# Questions at an acidic helical face: an antibody Fv against acyl carrier protein

The surface the binder covers is a face of bacterial acyl carrier protein, built from helices and the loops that join them. Greasy side chains sit in its middle, and acidic ones crowd around them. The binder is an antibody Fv, with a heavy chain (VH) and a light chain (VL). Structures and outcomes alike are computed: each verdict on binding rests on a model's predicted score for the interface, not on a measurement.

Target, acyl carrier protein: MTTANVEQKVKNIIADQLGVGEDEIKITSSFIEDLGADSLDIVELVMAMEEEFEVEIPDEEAENIKTVQDAVNYITTHKK

Starting design, VH then VL: VH: EVQLQQSGPELVKPGASVKVSCKASGYTFIYAAIYWVKQNHGESLEWIAYIFHYNGDSFYNQKFQGKATVTLDKSSSTAFMHLNSLTSEDSAVYYCARDDLRETFWGQGTLVTVSA VL: QAVVTQESALTTSPGETVTLTCRSSTGAIKSSTRLNWVQEKPDHLFSGLIGVMNRREPGVPARFSGSLTGDKAVLTITGAQTEDEAIYFCALARHKRWVFGGGTKLTVL

Structure prediction before any mutation:
């Protein structure tokens, strides 16, 4: 799966979970500061990404996922 | 082995205020939610509020708006709940809980007794 | 506001399978719903069991499982044990608010 494919799927998940339009989501967007996620949203986003990409995201790795770019990077390096 | 240690029991008169503390030991997940729960007479649970560890944003059950105020001191890993203008209906056990990514941790509870 | 409904009490025996249910008044509970199961043992000992509908928390015995059946969240205890006698709460989050069910008192005789 290419980085562009991962990026598009991550944006789809974010749009669905946070109720924002995909065109409002930039690769540099912060989940909390730019997209308005709270702690409940973060947990749900992590779980949705784990399910979609069949990856595990331990708590300490989830702490390093603050932007869309961070999520894409994690997934592309840990995807089966 | 995260543990949440709450402050001890409070016996106070009507009209007073109390501040309950909840100190976390062990690892702190930056996206944790710390929330407060009221249990009347050992039965039902009511969610009071939560505070988002990352930025300190707080969210309240409307029933407790104006009654409870929650705060977080990141440097001491201690969350606080302030209850004002206490009446006998506020007598209960109050719990803090921390919701991490995959695990929840509960404090031991703080008994608040409001008696004339 | 959502009302979360649970059985008030259930009785089972050691070794039996028991199911506890959780329903919301404001609509169907979905597999993506943030729904937790919490156990209260005597002396106000609260422990998380299941998070995000079906994820068993670390250290929770395998006999506990969470699932979605139709429009209800279900906690199943397969092979109940006497130490499972407790009160079980479900809690769900919607729109940044948590709502607890009334709790189910499970007796194991």
């Amino acid at each position: 799966m290419t980085t562009a494919n991962v990026e598009q799927k991550v944006k789809n998940i974010i749009a669905d979970q946070l109720g924002v339009g995909e065109d409002e989501i930039k690769i540099t967007s912060s989940f909390i500061e730019d997209l308005g996620a709270d702690s409940l949203d973060i947990v749900e986003l992590v779980m949705a990404m784990e399910e979609e990409f069949e990856v595990e995201i331990p708590d300490e790795e989830a702490e390093n996922i603050k932007t869309v770019q961070d999520a894409v990077n994690y997934i592309t390096t840990h995807k089966k | 082995e995260v543990q949440l240690q709450q402050s001890g029991p409070e016996l106070v008169k009507p009209g007073a205020s109390v501040k309950v503390s909840c100190k976390a030991s062990g690892y702190t997940f930056i996206y944790a939610a710390i929330y407060w729960v009221k249990q009347n007479h050992g039965e039902s649970l009511e969610w009071i509020a939560y505070i988002f560890h990352y930025n300190g944003d707080s969210f309240y059950n409307q029933k407790f708006q104006g009654k409870a105020t929650v705060t977080l001191d990141k440097s001491s890993s201690t969350a606080f709940m302030h209850l004002n203008s206490l009446t006998s209906e506020d007598s209960a056990v109050y719990y803090c809980a921390r919701d991490d990514l995959r695990e929840t941790f509960w404090g031991q509870g703080t008994l608040v007794t409001v008696s004339a | 506001q959502a009302v979360v409904t649970q059985e008030s009490a259930l009785t089972t025996s050691p070794g039996e399978t028991v199911t506890l249910t959780c329903r919301s008044s404001t609509g169907a509970i979905k597999s993506s719903t943030r729904l937790n199961w919490v156990q209260e043992k005597p002396d106000h000992l609260f422990s998380g069991l299941i998070g995000v509908m079906n994820r068993r928390e670390p250290g929770v015995p395998a006999r506990f499982s969470g699932s979605l059946t139709g429009d209800k969240a279900v906690l199943t205890i397969t092979g109940a044990q006497t130490e499972d006698e407790a009160i079980y709460f479900c809690a769900l989050a919607r729109h940044k608010r948590w709502v607890f069910g009334g709790g189910t008192k499970l007796t194991v005789l």

Numbering is sequential along each chain as shown, not an antibody scheme.

In the starting model, VH L101 packs on the target's V43 and V46, while VH R102 forms salt bridges with the target's E50 and D59. VL R55 also pairs with E50, and VL K96 pairs with D38. VH Y27, F29, I30 and Y31 gather around E63. Each variant below is compared with the current lead, the best design so far.

## 1. VH F52E

Q: With F52E in CDR-H2 of VH, is the binder predicted to hold the target more firmly?

A: Yes, much more firmly by prediction, and the edit joins the current lead. F52 packs on the target's I32, D38 and S39. E52 gives up I32 but hydrogen-bonds to S39, both to its side chain and to its backbone. A likely reason is that a polar, charged side chain suits the polar serine better than a greasy ring does. The pose also shifts, and VH Y27 loses its hydrogen bond to E63.

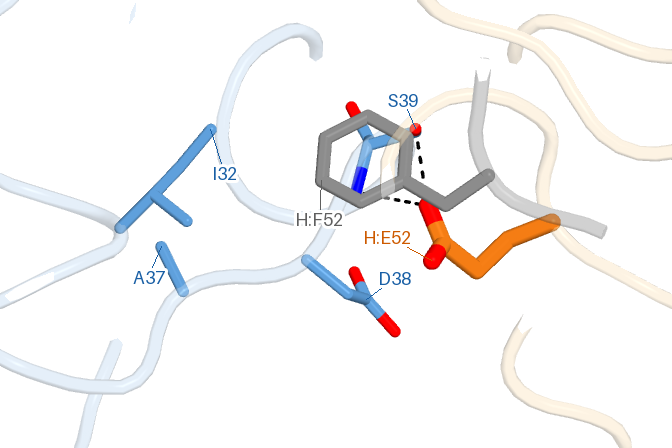
Close-up of VH F52E, with the old side chain gray, the new one orange and the target's I32, A37, D38 and S39 blue. Dashes in these pictures mark polar contacts in a single prediction; the text counts only contacts that most of the models share.

## 2. VL K30T and S31K

Q: Is the variant with K30T and S31K, neighbors in CDR-L1 of VL, predicted to strengthen or weaken binding?

A: Predicted to strengthen it, plainly, so both edits are carried forward. Yet neither position has a steady target contact before or after. Elsewhere, VH Y50 lets go of the target's L40, and VH E52 now sits close to the like charge of D38. The contacts do not explain the gain, and the two edits cannot be told apart.

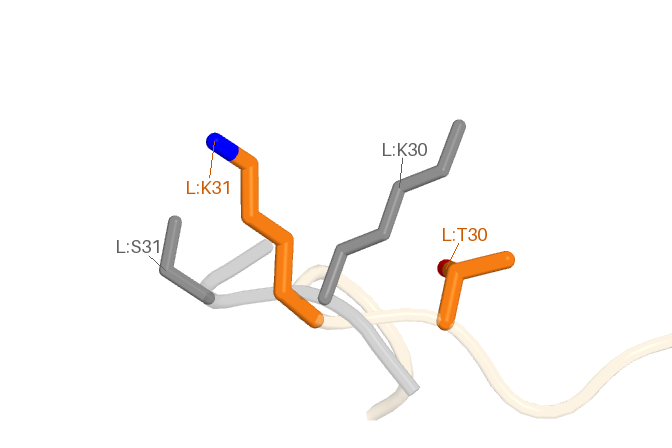
Close-up of VL K30T and S31K, with no target residue close enough to be drawn.

## 3. VH Y54F and D99M, VL R34H and M53R

Q: What do four edits together, VH Y54F and D99M with VL R34H and M53R, do to the interaction?

A: They are predicted to tighten it, plainly, and all four enter the current lead. The clearest new contact is at VL 53: M53 has no steady partner, while R53 packs on the target's M47 and A48 and forms a salt bridge with E51. VL R34 gives up salt bridges with D41 and E44, but H34 still packs on L40 and E44. VH F54 keeps Y54's packing on I32, and VH 99 barely meets L40 either way. Opposite charges at R53 and E51 may help, though no single edit can claim the gain.

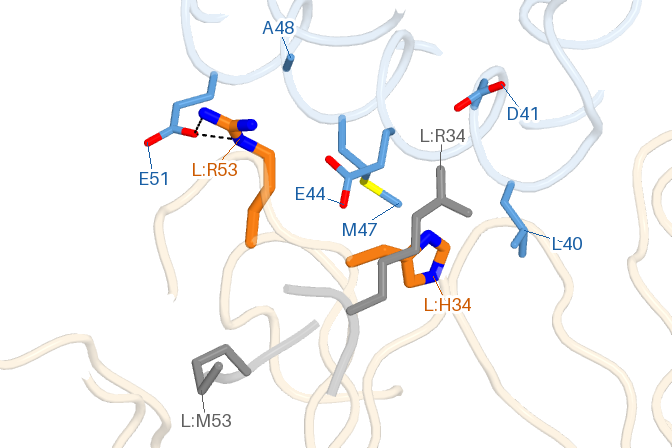
Close-up of VL R34H and M53R, with the target's L40, D41, E44, M47, A48 and E51.

## 4. VL H34W

Q: With H34W in CDR-L1 of VL, is the binder predicted to grip the target more firmly?

A: No, much less firmly by prediction; the current lead stands. W34 keeps H34's packing on the target's L40 and E44 and even adds V43. Around it, though, VH L101 loses M47, VL V52 loses E44, and the backbone of VH Y31 loses its hydrogen bond to S39. Perhaps the larger ring crowds its neighbors, so that its own extra contact costs more than it brings.

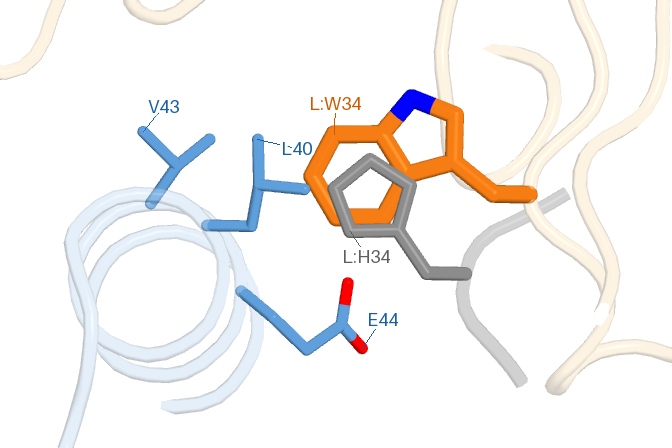
Close-up of VL H34W, with the target's L40, V43 and E44.

## 5. VH D100E and VL R97Q

Q: Is the variant pairing VH D100E with VL R97Q, one edit in each chain's third CDR, predicted to strengthen or weaken binding?

A: Predicted to weaken it, plainly, so neither edit is kept. E100 now lies close to the target's D59, a like charge, where D100 only grazes V43. VL 97 has no steady target contact before or after. Repulsion between E100 and D59 is one possible reason, but the pair does not show which edit does the harm.

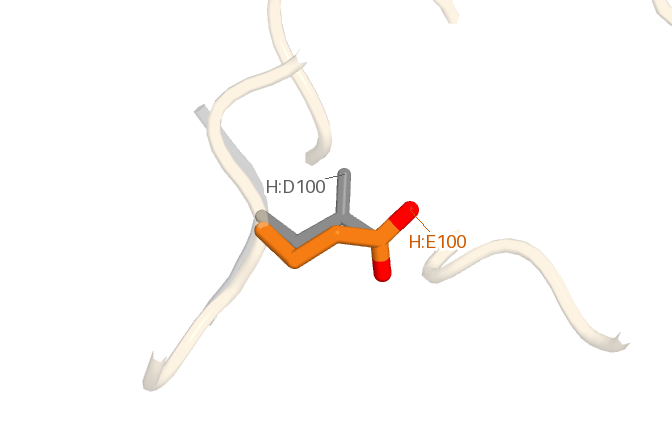
Close-up of VH D100E, with no target residue close enough to be drawn.

## 6. VH F29I, A32V and R102G, VL R55A

Q: What does the combination of VH F29I, A32V and R102G with VL R55A do to the interaction?

A: It is predicted to loosen it greatly, and the current lead is unchanged. The model cannot place this variant reliably, so only the old contacts can be read. In the lead, VH R102 forms salt bridges with the target's E50 and D59, and VL R55 forms one with E50. VH F29 packs on D59, A62 and E63, while A32 only grazes S39. Losing two positive charges from an acidic surface is a plausible cause, but the four edits are not separated.

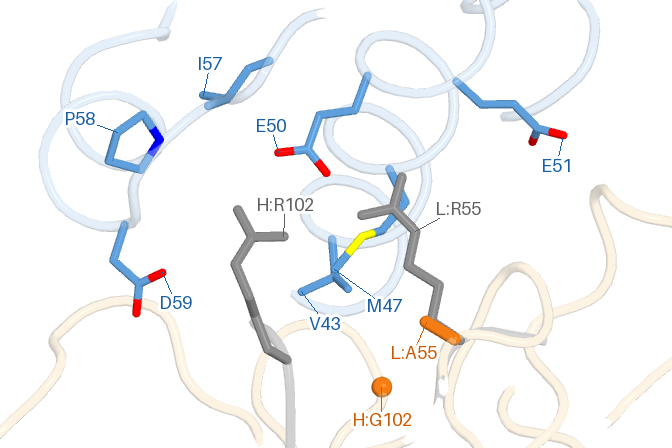
Close-up of VH R102G and VL R55A, laid onto the earlier design's pose, with the target's V43, M47, E50, E51, I57, P58 and D59.

## 7. VL W98L

Q: With W98L in CDR-L3 of VL, is a firmer hold on the target predicted?

A: No, a plainly weaker one, so W98 stays. In the current lead this tryptophan has no steady target contact, and neither does L98. The changes lie elsewhere: VH E52 loses its hydrogen bond to the target's S39, and VH L101 and R102 both lose M47. The smaller side chain may support its neighbors less well, but the contacts show only an indirect effect.

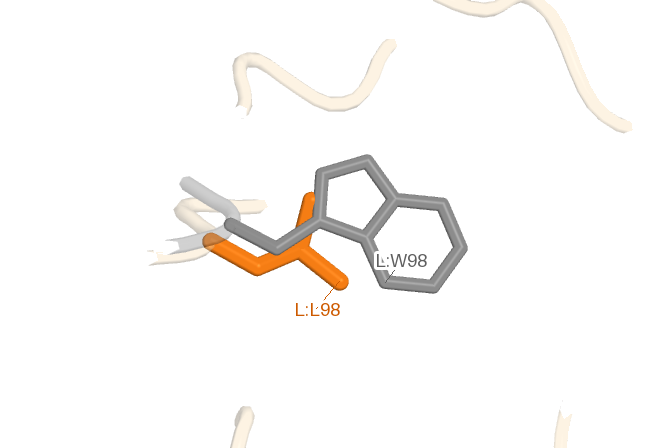
Close-up of VL W98L, with no target residue close enough to be drawn.

## 8. VH A32S and I34V

Q: Is the variant with A32S and I34V, both in CDR-H1 of VH, predicted to strengthen or weaken binding?

A: Predicted to weaken it, plainly; the current lead remains. S32 grazes the target's S39 just as A32 does, and position 34 has no steady contact either way. VH Y27 loses D59, Y50 loses L40 and R102 loses M47, while VL H34 gains a hydrogen bond to Q17. The direct contacts do not explain the drop, and the edits are not separated.

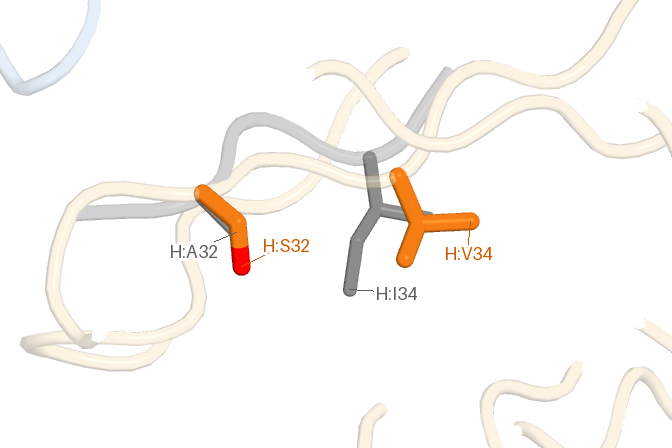
Close-up of VH A32S and I34V, with no target residue close enough to be drawn.

## 9. VH L101I, VL T33V, R94H and K96L

Q: What do VH L101I and VL T33V, R94H and K96L do together?

A: They are predicted to loosen the interaction greatly, and none is adopted. I101 still packs on the target's V43, V46, M47 and D59, as L101 does. VL L96 keeps D38 and adds L40, but it no longer offers a positive charge beside that acid, which may matter. T33V touches nothing steadily, and R94H loses a faint brush with L40. The blame remains shared.

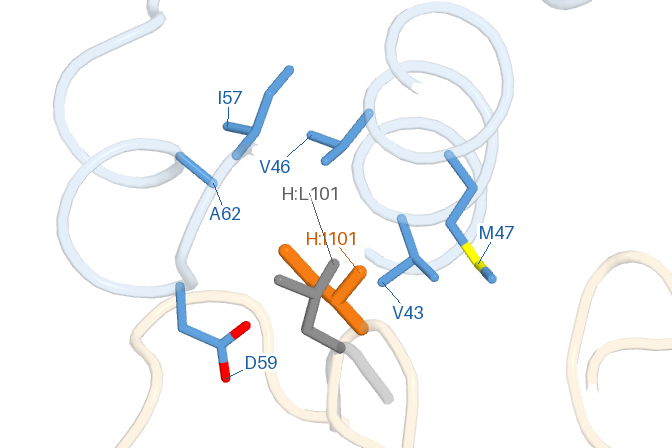
Close-up of VH L101I, with the target's V43, V46, M47, I57, D59 and A62.

## 10. VH F29L, Y31D and L101Q, VL S32T

Q: With VH F29L, Y31D and L101Q plus VL S32T, is the binder predicted to hold on more firmly?

A: No, far less firmly by prediction, and the current lead holds its place. Again the model gives no dependable placement. In the lead, VH Y31 packs on the target's I32, S39, I42 and E63, and L101 packs on V43, V46, M47 and D59. An acid at 31 would face E63, and a polar side chain at 101 would face greasy residues; either could hurt, as could the other edits.

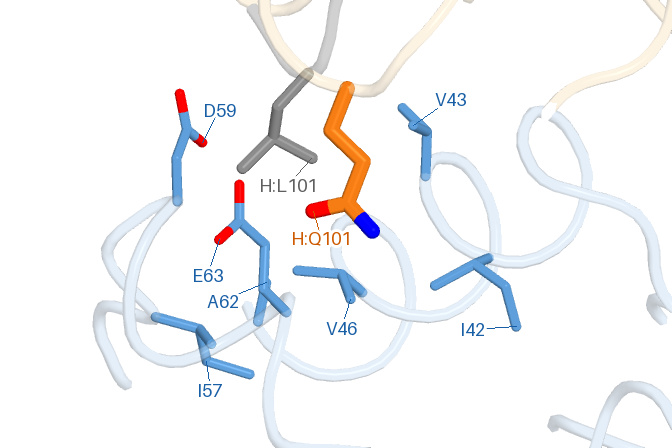
Close-up of VH L101Q, with the target's I42, V43, V46, I57, D59, A62 and E63.

## 11. VH G56D

Q: Is G56D, in CDR-H2 of VH, predicted to strengthen or weaken binding?

A: Predicted to weaken it, plainly, so G56 is retained. Neither G56 nor D56 has a steady target contact, though VL H34 loses its packing on the target's L40. One more negative charge facing an acidic target may be unwelcome even at a distance, but no contact shows this directly.

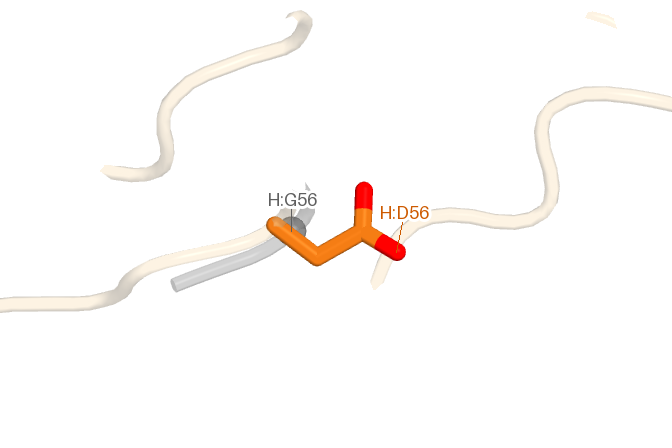
Close-up of VH G56D, with no target residue close enough to be drawn.

## 12. VH L101I and VL R55N

Q: What does joining VH L101I to VL R55N do to the interaction?

A: It is predicted to loosen it greatly, and the current lead stays put. N55 still packs on the target's M47, but it loses R55's salt bridge with E50 and its hydrogen bond to the backbone of M47. I101 keeps V43, V46 and D59 but drops M47. The lost charge pairing is a reasonable suspect, though the edits arrive together.

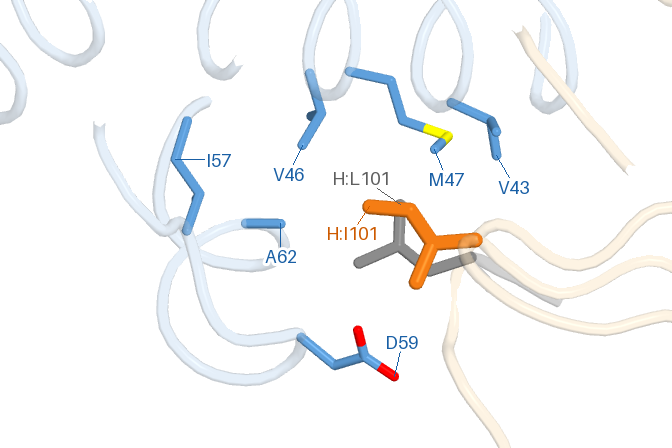
Close-up of VH L101I, with the target's V43, V46, M47, I57, D59 and A62.

## 13. VH Y35N and L101V, VL S32K and V52R

Q: With VH Y35N and L101V plus VL S32K and V52R, is a firmer grip predicted?

A: No, a much weaker one, and all four edits are dropped. VL K32 does gain a salt bridge with the target's D16. But V101 has no steady contact where L101 packs on four residues, and VL R52 keeps M47 while losing E44. Y35N gives up only a faint touch on L40. The smaller valine may leave the greasy patch uncovered, a loss the new salt bridge does not offset.

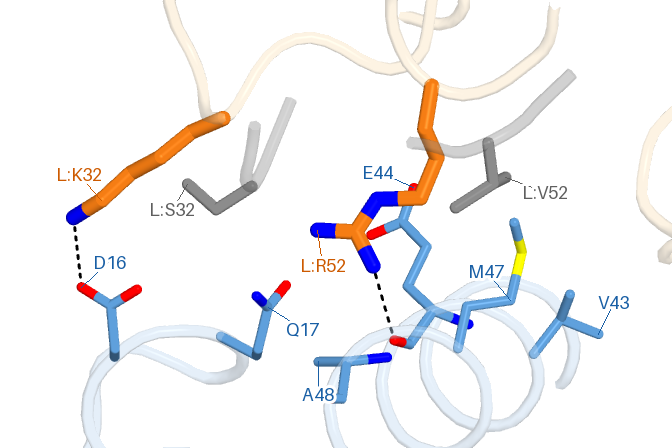
Close-up of VL V52R and S32K, with the target's D16, Q17, V43, E44, M47 and A48.

## 14. VH Y27F

Q: Is Y27F, in CDR-H1 of VH, predicted to strengthen or weaken binding?

A: Predicted to weaken it, plainly, so Y27 stays. Y27 packs on the target's D59 and hydrogen-bonds to E63; F27 has no steady contact. The edit removes only a hydroxyl, so the lost polar contact with E63 is the likeliest reason.

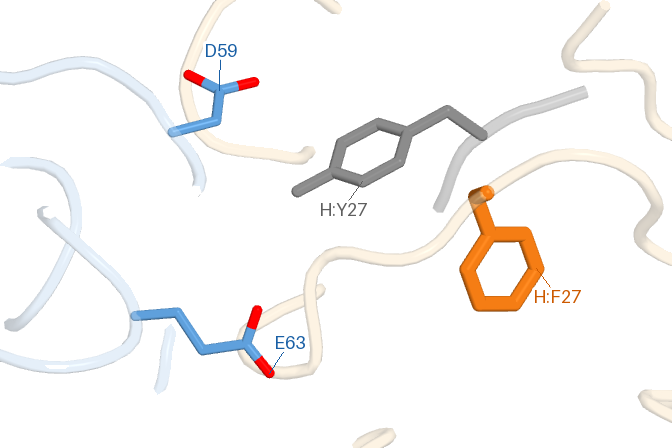
Close-up of VH Y27F, with the target's D59 and E63.

## 15. VL R97Q

Q: What does R97Q, in CDR-L3 of VL, do on its own?

A: It is predicted to loosen the interaction, plainly, and R97 is kept. Neither side chain has a steady target contact. VH E52 loses its hydrogen bond to the target's S39, and VH Y50 loses L40. Removing a positive charge near an acidic target may cost some long-range attraction. The earlier pairing with D100E is also predicted weaker, so D100E itself remains unjudged.

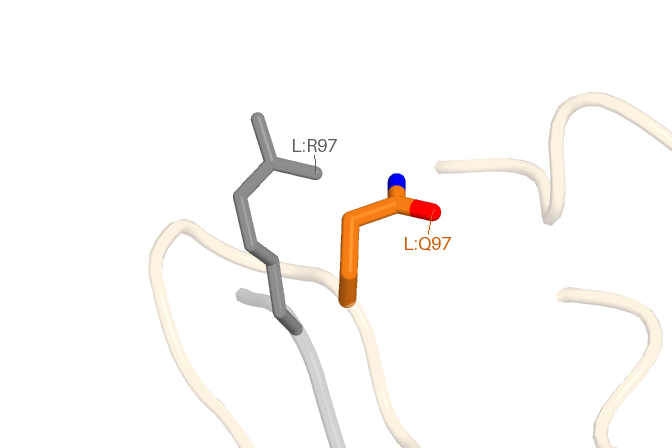
Close-up of VL R97Q, with no target residue close enough to be drawn.

## What this target wants from a binder

The overall best is the lead set by the third variant, carrying VH F52E, Y54F and D99M with VL K30T, S31K, R34H and M53R. It is predicted to bind far better than the start.

Final design, VH then VL: VH: EVQLQQSGPELVKPGASVKVSCKASGYTFIYAAIYWVKQNHGESLEWIAYIEHFNGDSFYNQKFQGKATVTLDKSSSTAFMHLNSLTSEDSAVYYCARMDLRETFWGQGTLVTVSA VL: QAVVTQESALTTSPGETVTLTCRSSTGAITKSTHLNWVQEKPDHLFSGLIGVRNRREPGVPARFSGSLTGDKAVLTITGAQTEDEAIYFCALARHKRWVFGGGTKLTVL

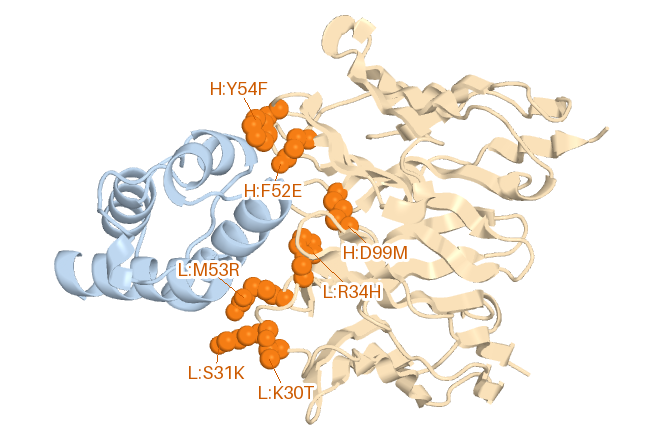
The whole final complex, with the target pale blue, the binder pale orange and the side chains that differ from the start shown as orange spheres.

The predictions favor matching each patch of the target in kind. At S39, they favor a hydrogen-bonding side chain, with VH E52 the clearest case. At E63, they favor keeping the hydroxyl of VH Y27. Over V43, V46 and M47, they favor leucine at VH 101; isoleucine, valine and glutamine appear only in much weaker variants, always with other edits.

Along the acidic rim, arginines at VH 102 and VL 55 face E50, and VL R53 faces E51. Keeping them looks wise, though none is tested alone. VL 34 favors histidine over the bulkier tryptophan. VL W98 and R97 also merit keeping, despite lacking steady contacts.

What to avoid is added negative charge, as G56D suggests, and trading away greasy or positive contacts for a new salt bridge elsewhere.